The target was the antitoxin HipB from Pseudomonadota.

Target sequence: MDFYFSTESEIRVELGQRLAKLRIAKSLTQSELALKAGVGIATLQRFEQGEGATLSTFIRLMTALGAIQELDILAQTKDVTINALEQYHALKDRKRVAKKKS

Starting nanobody, numbered sequentially along its chain: QVQLQESGGGLVQAGGSLRLSCATSTHLSRINGVAWFRQAPGKEREFVAVLYWSEGSADYANSVKNRFTISRDNAKNTVYLQMNSLKPEDTAVYYCAADSPVKGSSSGEYVINWGQGTQVTVSS

Predicted structure:
């Protein structure tokens, strides 16, 4: 999915689906993930359905899934690494990000 | 609704051990798991450990891995947190949490219930 051309609602649905897939890949039910994250199961269910959540809830869910490090690159300043800057411009230009072997 | 009662907190020297208990008001088969959280003064509540019934598996925060062990005793409707090699950084109020069925729910929904907490203080 290309977030540059997506609405907020489309992005919420995609992130909800991605979190559900990661949860299933870790063999966790919604009840089990909600318990580990310390959030209500209805809150998790709404997030997975694309209805959003607070930032705190999102952070708790990502931490409980062992995936919080994926947020490390978000909204960093411009003095971050060249790779982060190149990745940002590639996404903005709608080019597919590809791994280079050199 | 499920009621939870923590016990076993207290004062202990660094390097010592404590065992916390979380007694439930219902049979453990009526909940899906128990988690422990802790909150130090001026800090947010953080995850410590969880035990799931469906696989009998446990998971731990990195800061307590290999020092803490979660277990259960179905006959006593109680979940334990064995805390070894305690550090001053482990000083906090410890809470247990469990899911329980929503009363009157047609879909069999569950909610998280919390105990009142037990103080653990680790002195150097």
């Amino acid at each position: 999915m290309d977030f540059y051309f997506s609405t907020e609602s489309e992005i919420r649905v995609e992130l909800g689906q991605r979190l559900a897939k990661l949860r299933i890949a870790k063999s966790l039910t919604q009840s089990e993930l909600a318990l580990k994250a310390g959030v209500g199961i209805a809150t998790l269910q709404r997030f997975e359905q694309g209805e959003g959540a607070t930032l705190s809830t999102f952070i708790r869910l990502m931490t409980a899934l062992g995936a919080i490090q994926e947020l490390d690159i978000l909204a960093q300043t411009k003095d971050v690494t060249i790779n982060a800057l190149e990745q940002y411009h590639a996404l903005k230009d709608r080019k597919r990000v590809a791994k280079k072997k050199s | 609704q499920v009621q939870l009662q923590e016990s076993g907190g207290g004062l202990v020297q660094a390097g010592g051990s404590l065992r916390l208990s979380c007694a439930t008001s219902t049979h453990l088969s009526r909940i899906n798991g128990v988690a422990w959280f802790r909150q130090a003064p001026g800090k947010e509540r953080e995850f410590v450990a969880v035990l799931y019934w469906s696989e009998g598996s446990a998971d731990y925060a990195n800061s307590v891995k290999n020092r803490f062990t979660i277990s259960r005793d179905n006959a006593k409707n109680t979940v334990y947190l064995q805390m070894n090699s305690l550090k001053p950084e482990d000083t906090a109020v410890y809470y247990c949490a469990a899911d329980s069925p929503v009363k009157g729910s047609s879909s069999g929904e569950y909610v998280i219930n919390w105990g009142q907490g037990t103080q653990v203080t680790v002195s150097s």

Every structure and every effect on binding described here was computed, not measured.

Applied to the starting nanobody, E55R was predicted to favor binding. The binder's E55, in the CDR2 loop, had no stable contact with the target. Arginine lay against target E32, formed a salt bridge with it and hydrogen-bonded to the backbone of target S27. A long, positive side chain probably suited this acidic neighbor better than another negative charge did. The design became the running best.

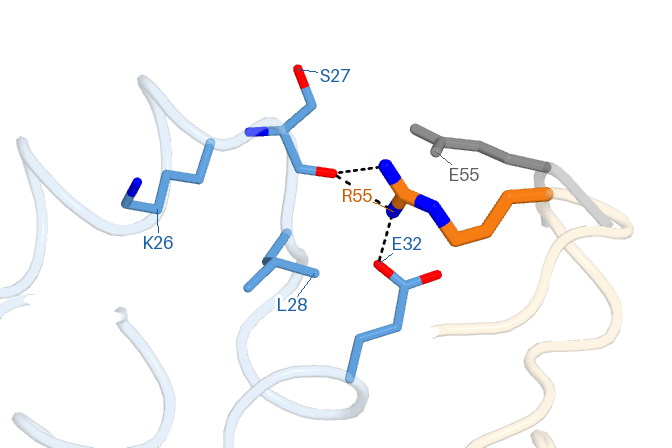
E55R is shown with the old side chain in gray, the new one in orange, and target K26, S27, L28 and E32 in blue. Only one of the repeated predictions is pictured each time, with dashes for its possible hydrogen bonds; some don't hold up in repeat predictions, and the text doesn't count them.

When R55Y was tested, it came out far behind the running best in predicted binding. The complex could no longer be modelled reliably, so the tyrosine's contacts were unknown. Lacking a positive charge, it could not have replaced the salt bridge to target E32, and its rigid ring may also have fitted poorly. R55 stayed.

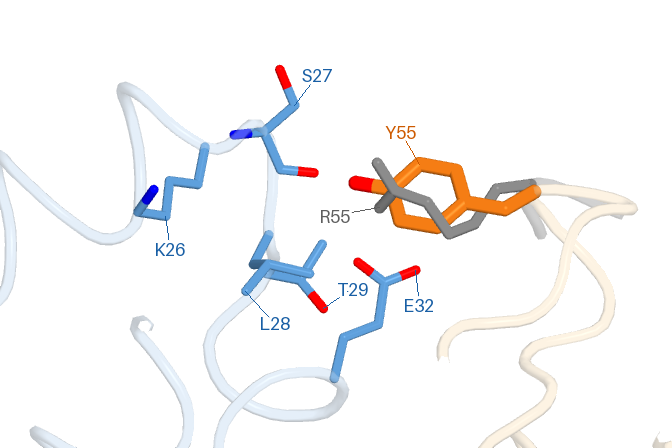
R55Y is overlaid on the earlier design's pose, with target K26, S27, L28, T29 and E32.

The D99R variant was predicted to bind much less tightly than the running best. In CDR3, the binder's D99 had hydrogen-bonded to target S31, whereas the arginine variant found no convincing position on the target. The much longer side chain may have lacked room against the target helix, and the change was dropped.

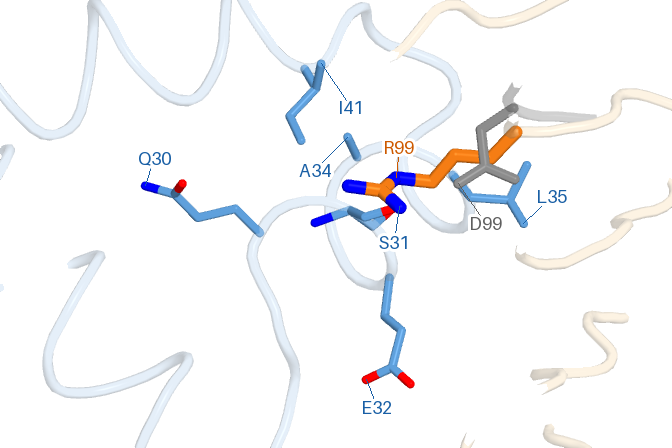
D99R is overlaid on the earlier design's pose, with target Q30, S31, E32, A34, L35 and I41.

Compared with the running best, D99S produced tighter predicted binding. Serine gave up the hydrogen bond to target S31 and rested against target L35 instead. A small, neutral residue was plausibly easier to bury beside leucine than a carboxylate, which is costly to strip of water. The running best now carried E55R+D99S.

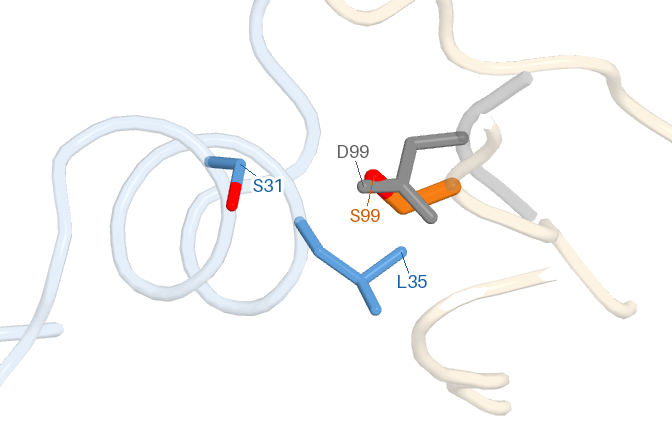
D99S is shown with target S31 and L35.

The I112K variant was expected to associate with the target less readily than the running best. The binder's I112, in CDR3, had packed against target A34 and L35, but lysine made no lasting contact. Binder S99 gained a hydrogen bond to target S31, while binder R45 lost its bond to the backbone of target G38 and binder Y110 lost its packing against S31. A charged side chain seemed a poor cover for this nonpolar patch, and I112 was kept.

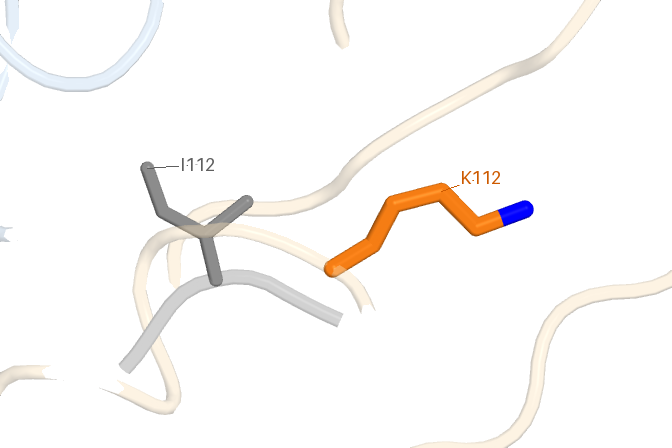
I112K is shown with the old binder overlaid on the new pose and no target residue near enough to draw.

The Y52S+I112T design fell far behind the running best in predicted binding. The binder's Y52, in CDR2, had lain against target L28 and E32 and hydrogen-bonded to the E32 backbone, while I112 had covered target A34 and L35. No dependable complex emerged with the smaller, polar replacements. Both removed nonpolar surface, a plausible cause, but their effects could not be separated. Neither was carried forward.

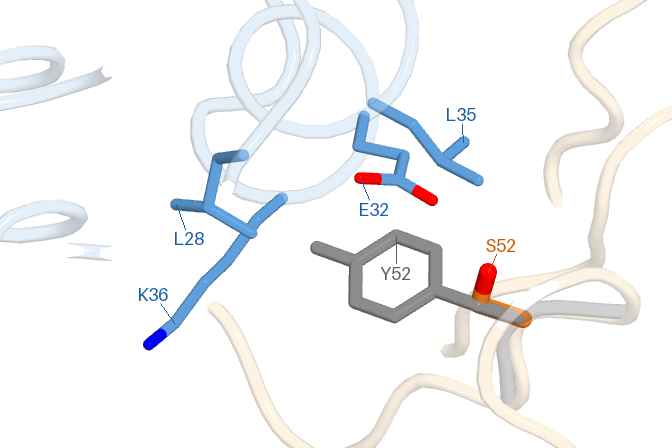
Y52S is overlaid on the earlier design's pose, with target L28, E32, L35 and K36.

Applied to the running best, S99V was predicted to strongly disfavor binding. Serine had sat against target L35, and with valine the binder's placement became uncertain. Valine might seem a natural partner for leucine, but it branches into two methyl groups right next to the backbone. That shape, or the loss of a polar group, may have been unsuitable here. S99 stayed.

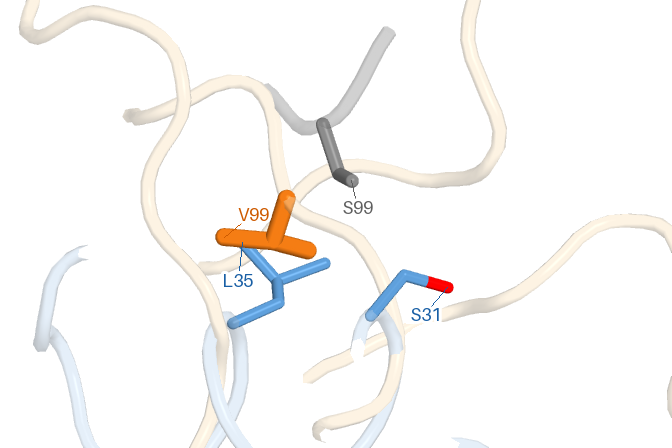
S99V is overlaid on the earlier design's pose, with target S31 and L35.

The complex with the Y52R variant was computed to be much weaker than that of the running best. Tyrosine had spread its ring over target L28 and E32, and no trustworthy contacts could be assigned to arginine. Although E32 offered an opposite charge, binder R55 already paired with it, and a flexible, charged chain probably could not replace the flat ring. Y52 was retained.

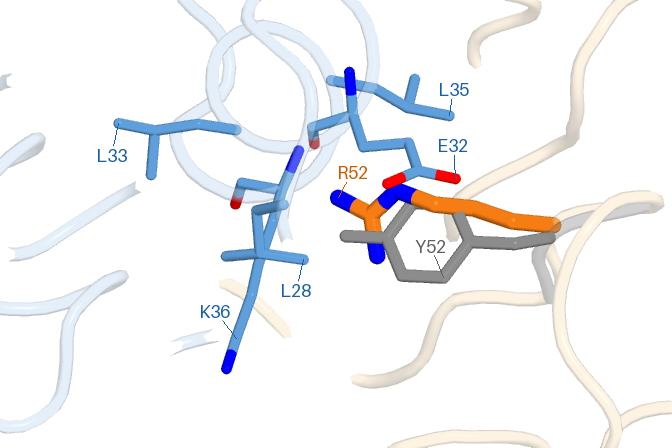
Y52R is overlaid on the earlier design's pose, with target L28, E32, L33, L35 and K36.

R55D+I112V produced far looser predicted binding than the running best, with no well-defined complex. Aspartate put a negative charge where binder R55 had paired with target E32 and reached the backbone of target S27. Valine shortened the side chain that had covered target A34 and L35. The charge reversal was the likelier culprit on chemical grounds, but neither change was tested alone, and both were discarded.

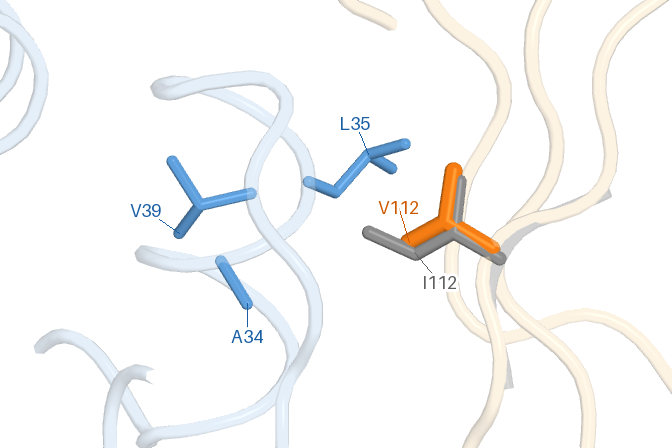
I112V is overlaid on the earlier design's pose, with target A34, L35 and V39.

The G33L variant was predicted to associate far less readily than the running best. The binder's G33, in CDR1, had only grazed target L35, and the leucine variant could not be placed with confidence. Glycine takes up minimal space and allows unusual backbone angles, so leucine may have crowded the interface or distorted the loop. G33 stayed.

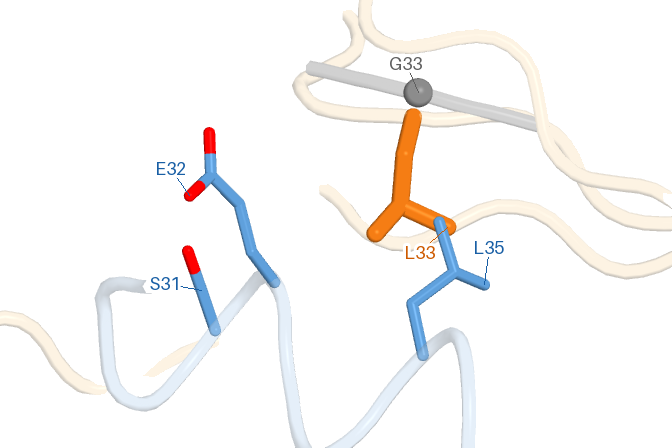
G33L is overlaid on the earlier design's pose, with target S31, E32 and L35.

Introduced into the running best, A98E heavily disfavored binding in the prediction. The binder's A98, at the base of CDR3, had made only glancing contact with target L35. Glutamate left the binding arrangement unresolved, perhaps because it forced a larger, charged group into a confined space beside that leucine. The change was set aside.

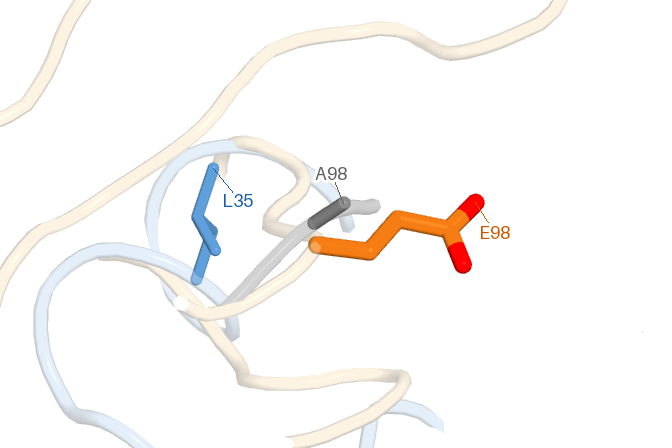
A98E is overlaid on the earlier design's pose, with target L35.

When Y52F was tested, its predicted binding came out about level with the running best. Phenylalanine kept the packing against target L28 and E32 but, lacking the hydroxyl, lost the hydrogen bond to the E32 backbone. Taken with Y52R, this suggested that the aromatic ring mattered more than the hydrogen bond. With no clear gain, the running best kept tyrosine.

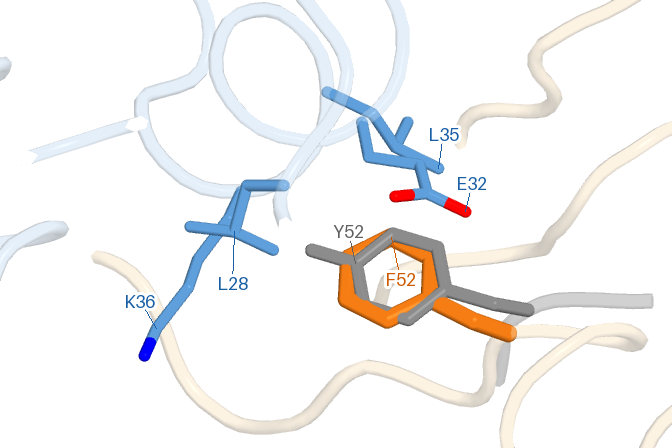
Y52F is shown with target L28, E32, L35 and K36.

The D59E+Y110K variant was predicted to bind far less tightly than the running best. The binder's D59, in CDR2, had formed a salt bridge with target K36, and its Y110, in CDR3, had rested on target S31 and I41. The new contacts could not be determined. Glutamate preserved the charge but lengthened the reach, while lysine replaced a broad ring with a charged chain. Either could have done the damage, and neither was kept.

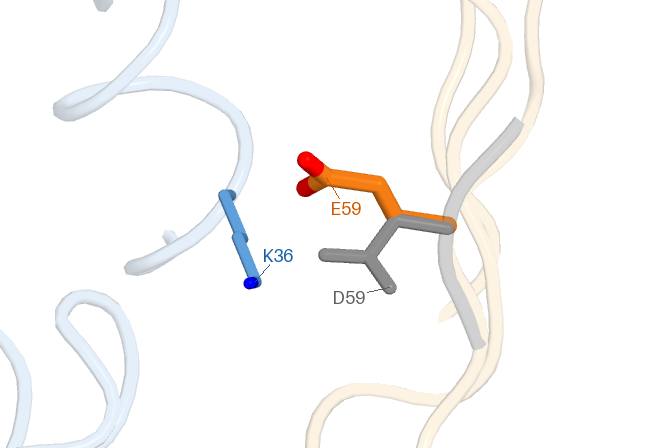
D59E is overlaid on the earlier design's pose, with target K36.

Compared with the running best, V50F gave much looser modelled binding. The binder's V50, in CDR2, had nestled against target L35, but phenylalanine yielded no reliable complex. Both residues are hydrophobic, so size and shape were the likely problem: the ring may have overfilled a space that valine already occupied well. V50 stayed.

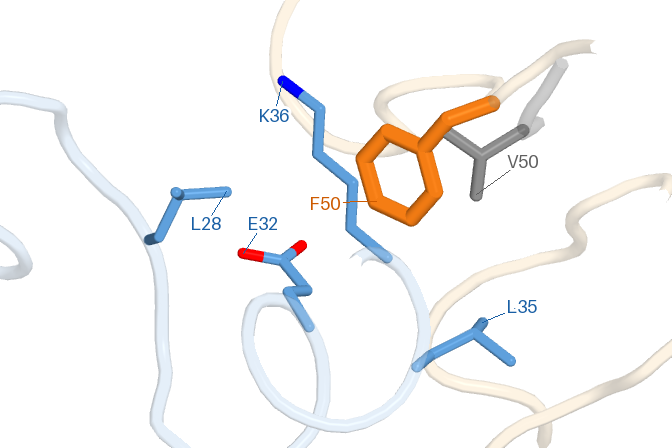
V50F is shown with target L28, E32, L35 and K36.

The S99N variant was expected to associate about as readily as the running best. In place of serine's contact with target L35, asparagine hydrogen-bonded to the backbone of target S31 and packed against target I41. Binder I112 gained contact with target G38, while binder R45 lost its hydrogen bond to that residue's backbone. Asparagine is close to aspartate in size, so this supported the idea that D99S had helped by removing a charge. Serine was retained.

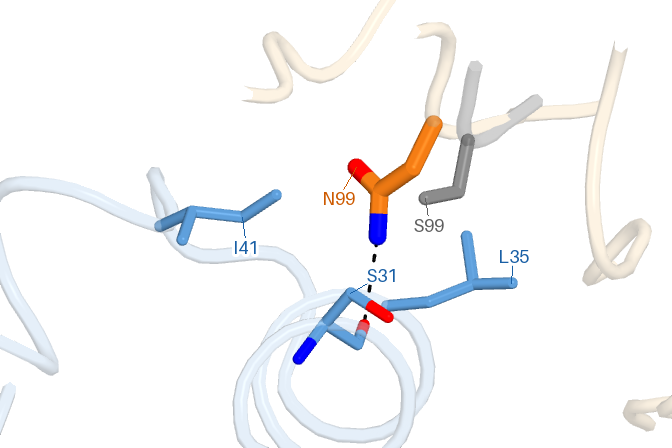
S99N is shown with target S31, L35 and I41.

Applied to the running best, W53L+E109D was predicted to favor binding. Neither binder position, 53 in CDR2 or 109 in CDR3, touched the target consistently before or after. Elsewhere, hydrogen bonds were lost between binder R45 and the backbone of target G38, and between binder S54 and target E32. The contacts did not explain the gain, and neither change could be credited alone. Both joined E55R+D99S in the running best.

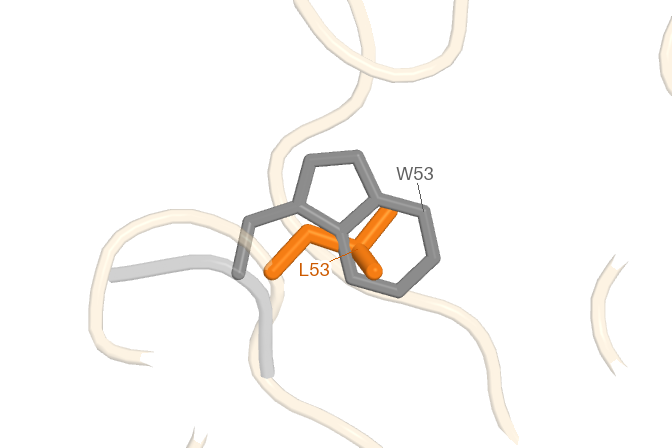
W53L is shown with no target residue near enough to draw.

The N32S design came out roughly even with the running best in predicted binding. The binder's N32, in CDR1, had hydrogen-bonded to target S31 in the starting complex but by now had no persistent partner. Serine found none either, which probably explained why exchanging these small polar residues mattered so little. N32 stayed.

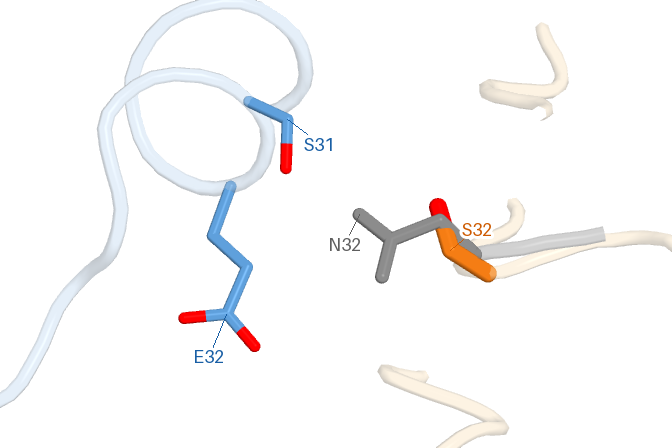
N32S is shown with target S31 and E32.

The S54T+I112L variant was predicted to bind about as tightly as the running best. At binder position 54, in CDR2, threonine only brushed target E32, as serine had. Leucine at 112 kept the contact with target L35 but exchanged target A34 for G38, and the binder's framework residue F37 gained packing against target K36. These conservative changes appeared to preserve the nonpolar cover over L35, but they were not adopted.

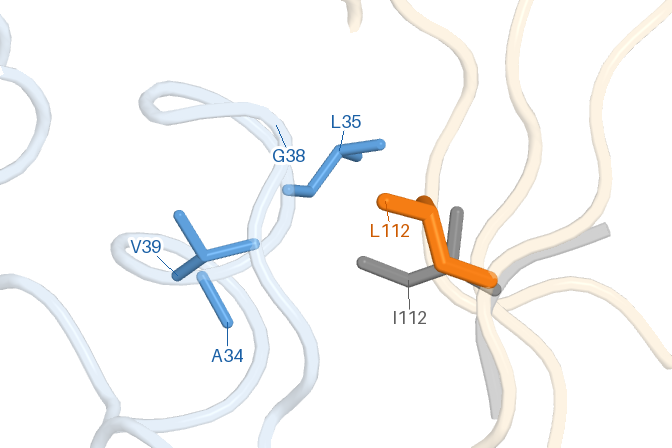
I112L is shown with target A34, L35, G38 and V39.

The best design overall carried W53L+E55R+D99S+E109D. It was predicted to bind far better than the starting nanobody, and its interface was modelled with confidence.

Final sequence: QVQLQESGGGLVQAGGSLRLSCATSTHLSRINGVAWFRQAPGKEREFVAVLYLSRGSADYANSVKNRFTISRDNAKNTVYLQMNSLKPEDTAVYYCAASSPVKGSSSGDYVINWGQGTQVTVSS

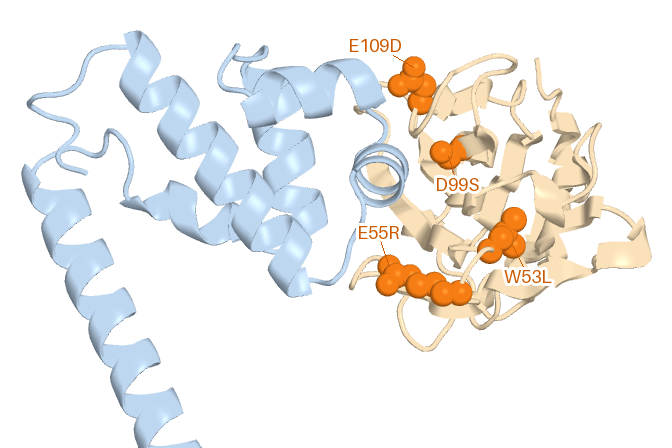
The whole final complex is shown with the target in pale blue, the binder in pale orange and the side chains that differ from the start as orange spheres.

Taken together, the predictions favored a close-fitting, uncharged surface around target L35, supplied by binder A35, V50, S99 and I112. Position 99 did best with a compact, neutral, polar residue, either serine or asparagine. Position 112 suited a hydrophobic one, with leucine tolerated alongside S54T. Binder aromatic rings surrounded this center: F37 on target A37 and G38, F47 on K36, W114 on G38, Y110 on S31 and I41, and tyrosine or phenylalanine at 52 on L28 and E32. The three framework rings, F37, F47 and W114, were never varied, so their importance was inferred from contacts alone.

At the interface, the predictions favored charge where it met an opposite partner, with binder R55 reaching target E32 and binder D59 reaching target K36. They also favored W53L+E109D as a pair, for no evident structural reason. They disfavored the larger residues tried near target L35 at binder positions 33, 50 and 98, along with charged residues or valine at 99, lysine at 112, arginine in place of the ring at 52, and giving up the arginine at 55.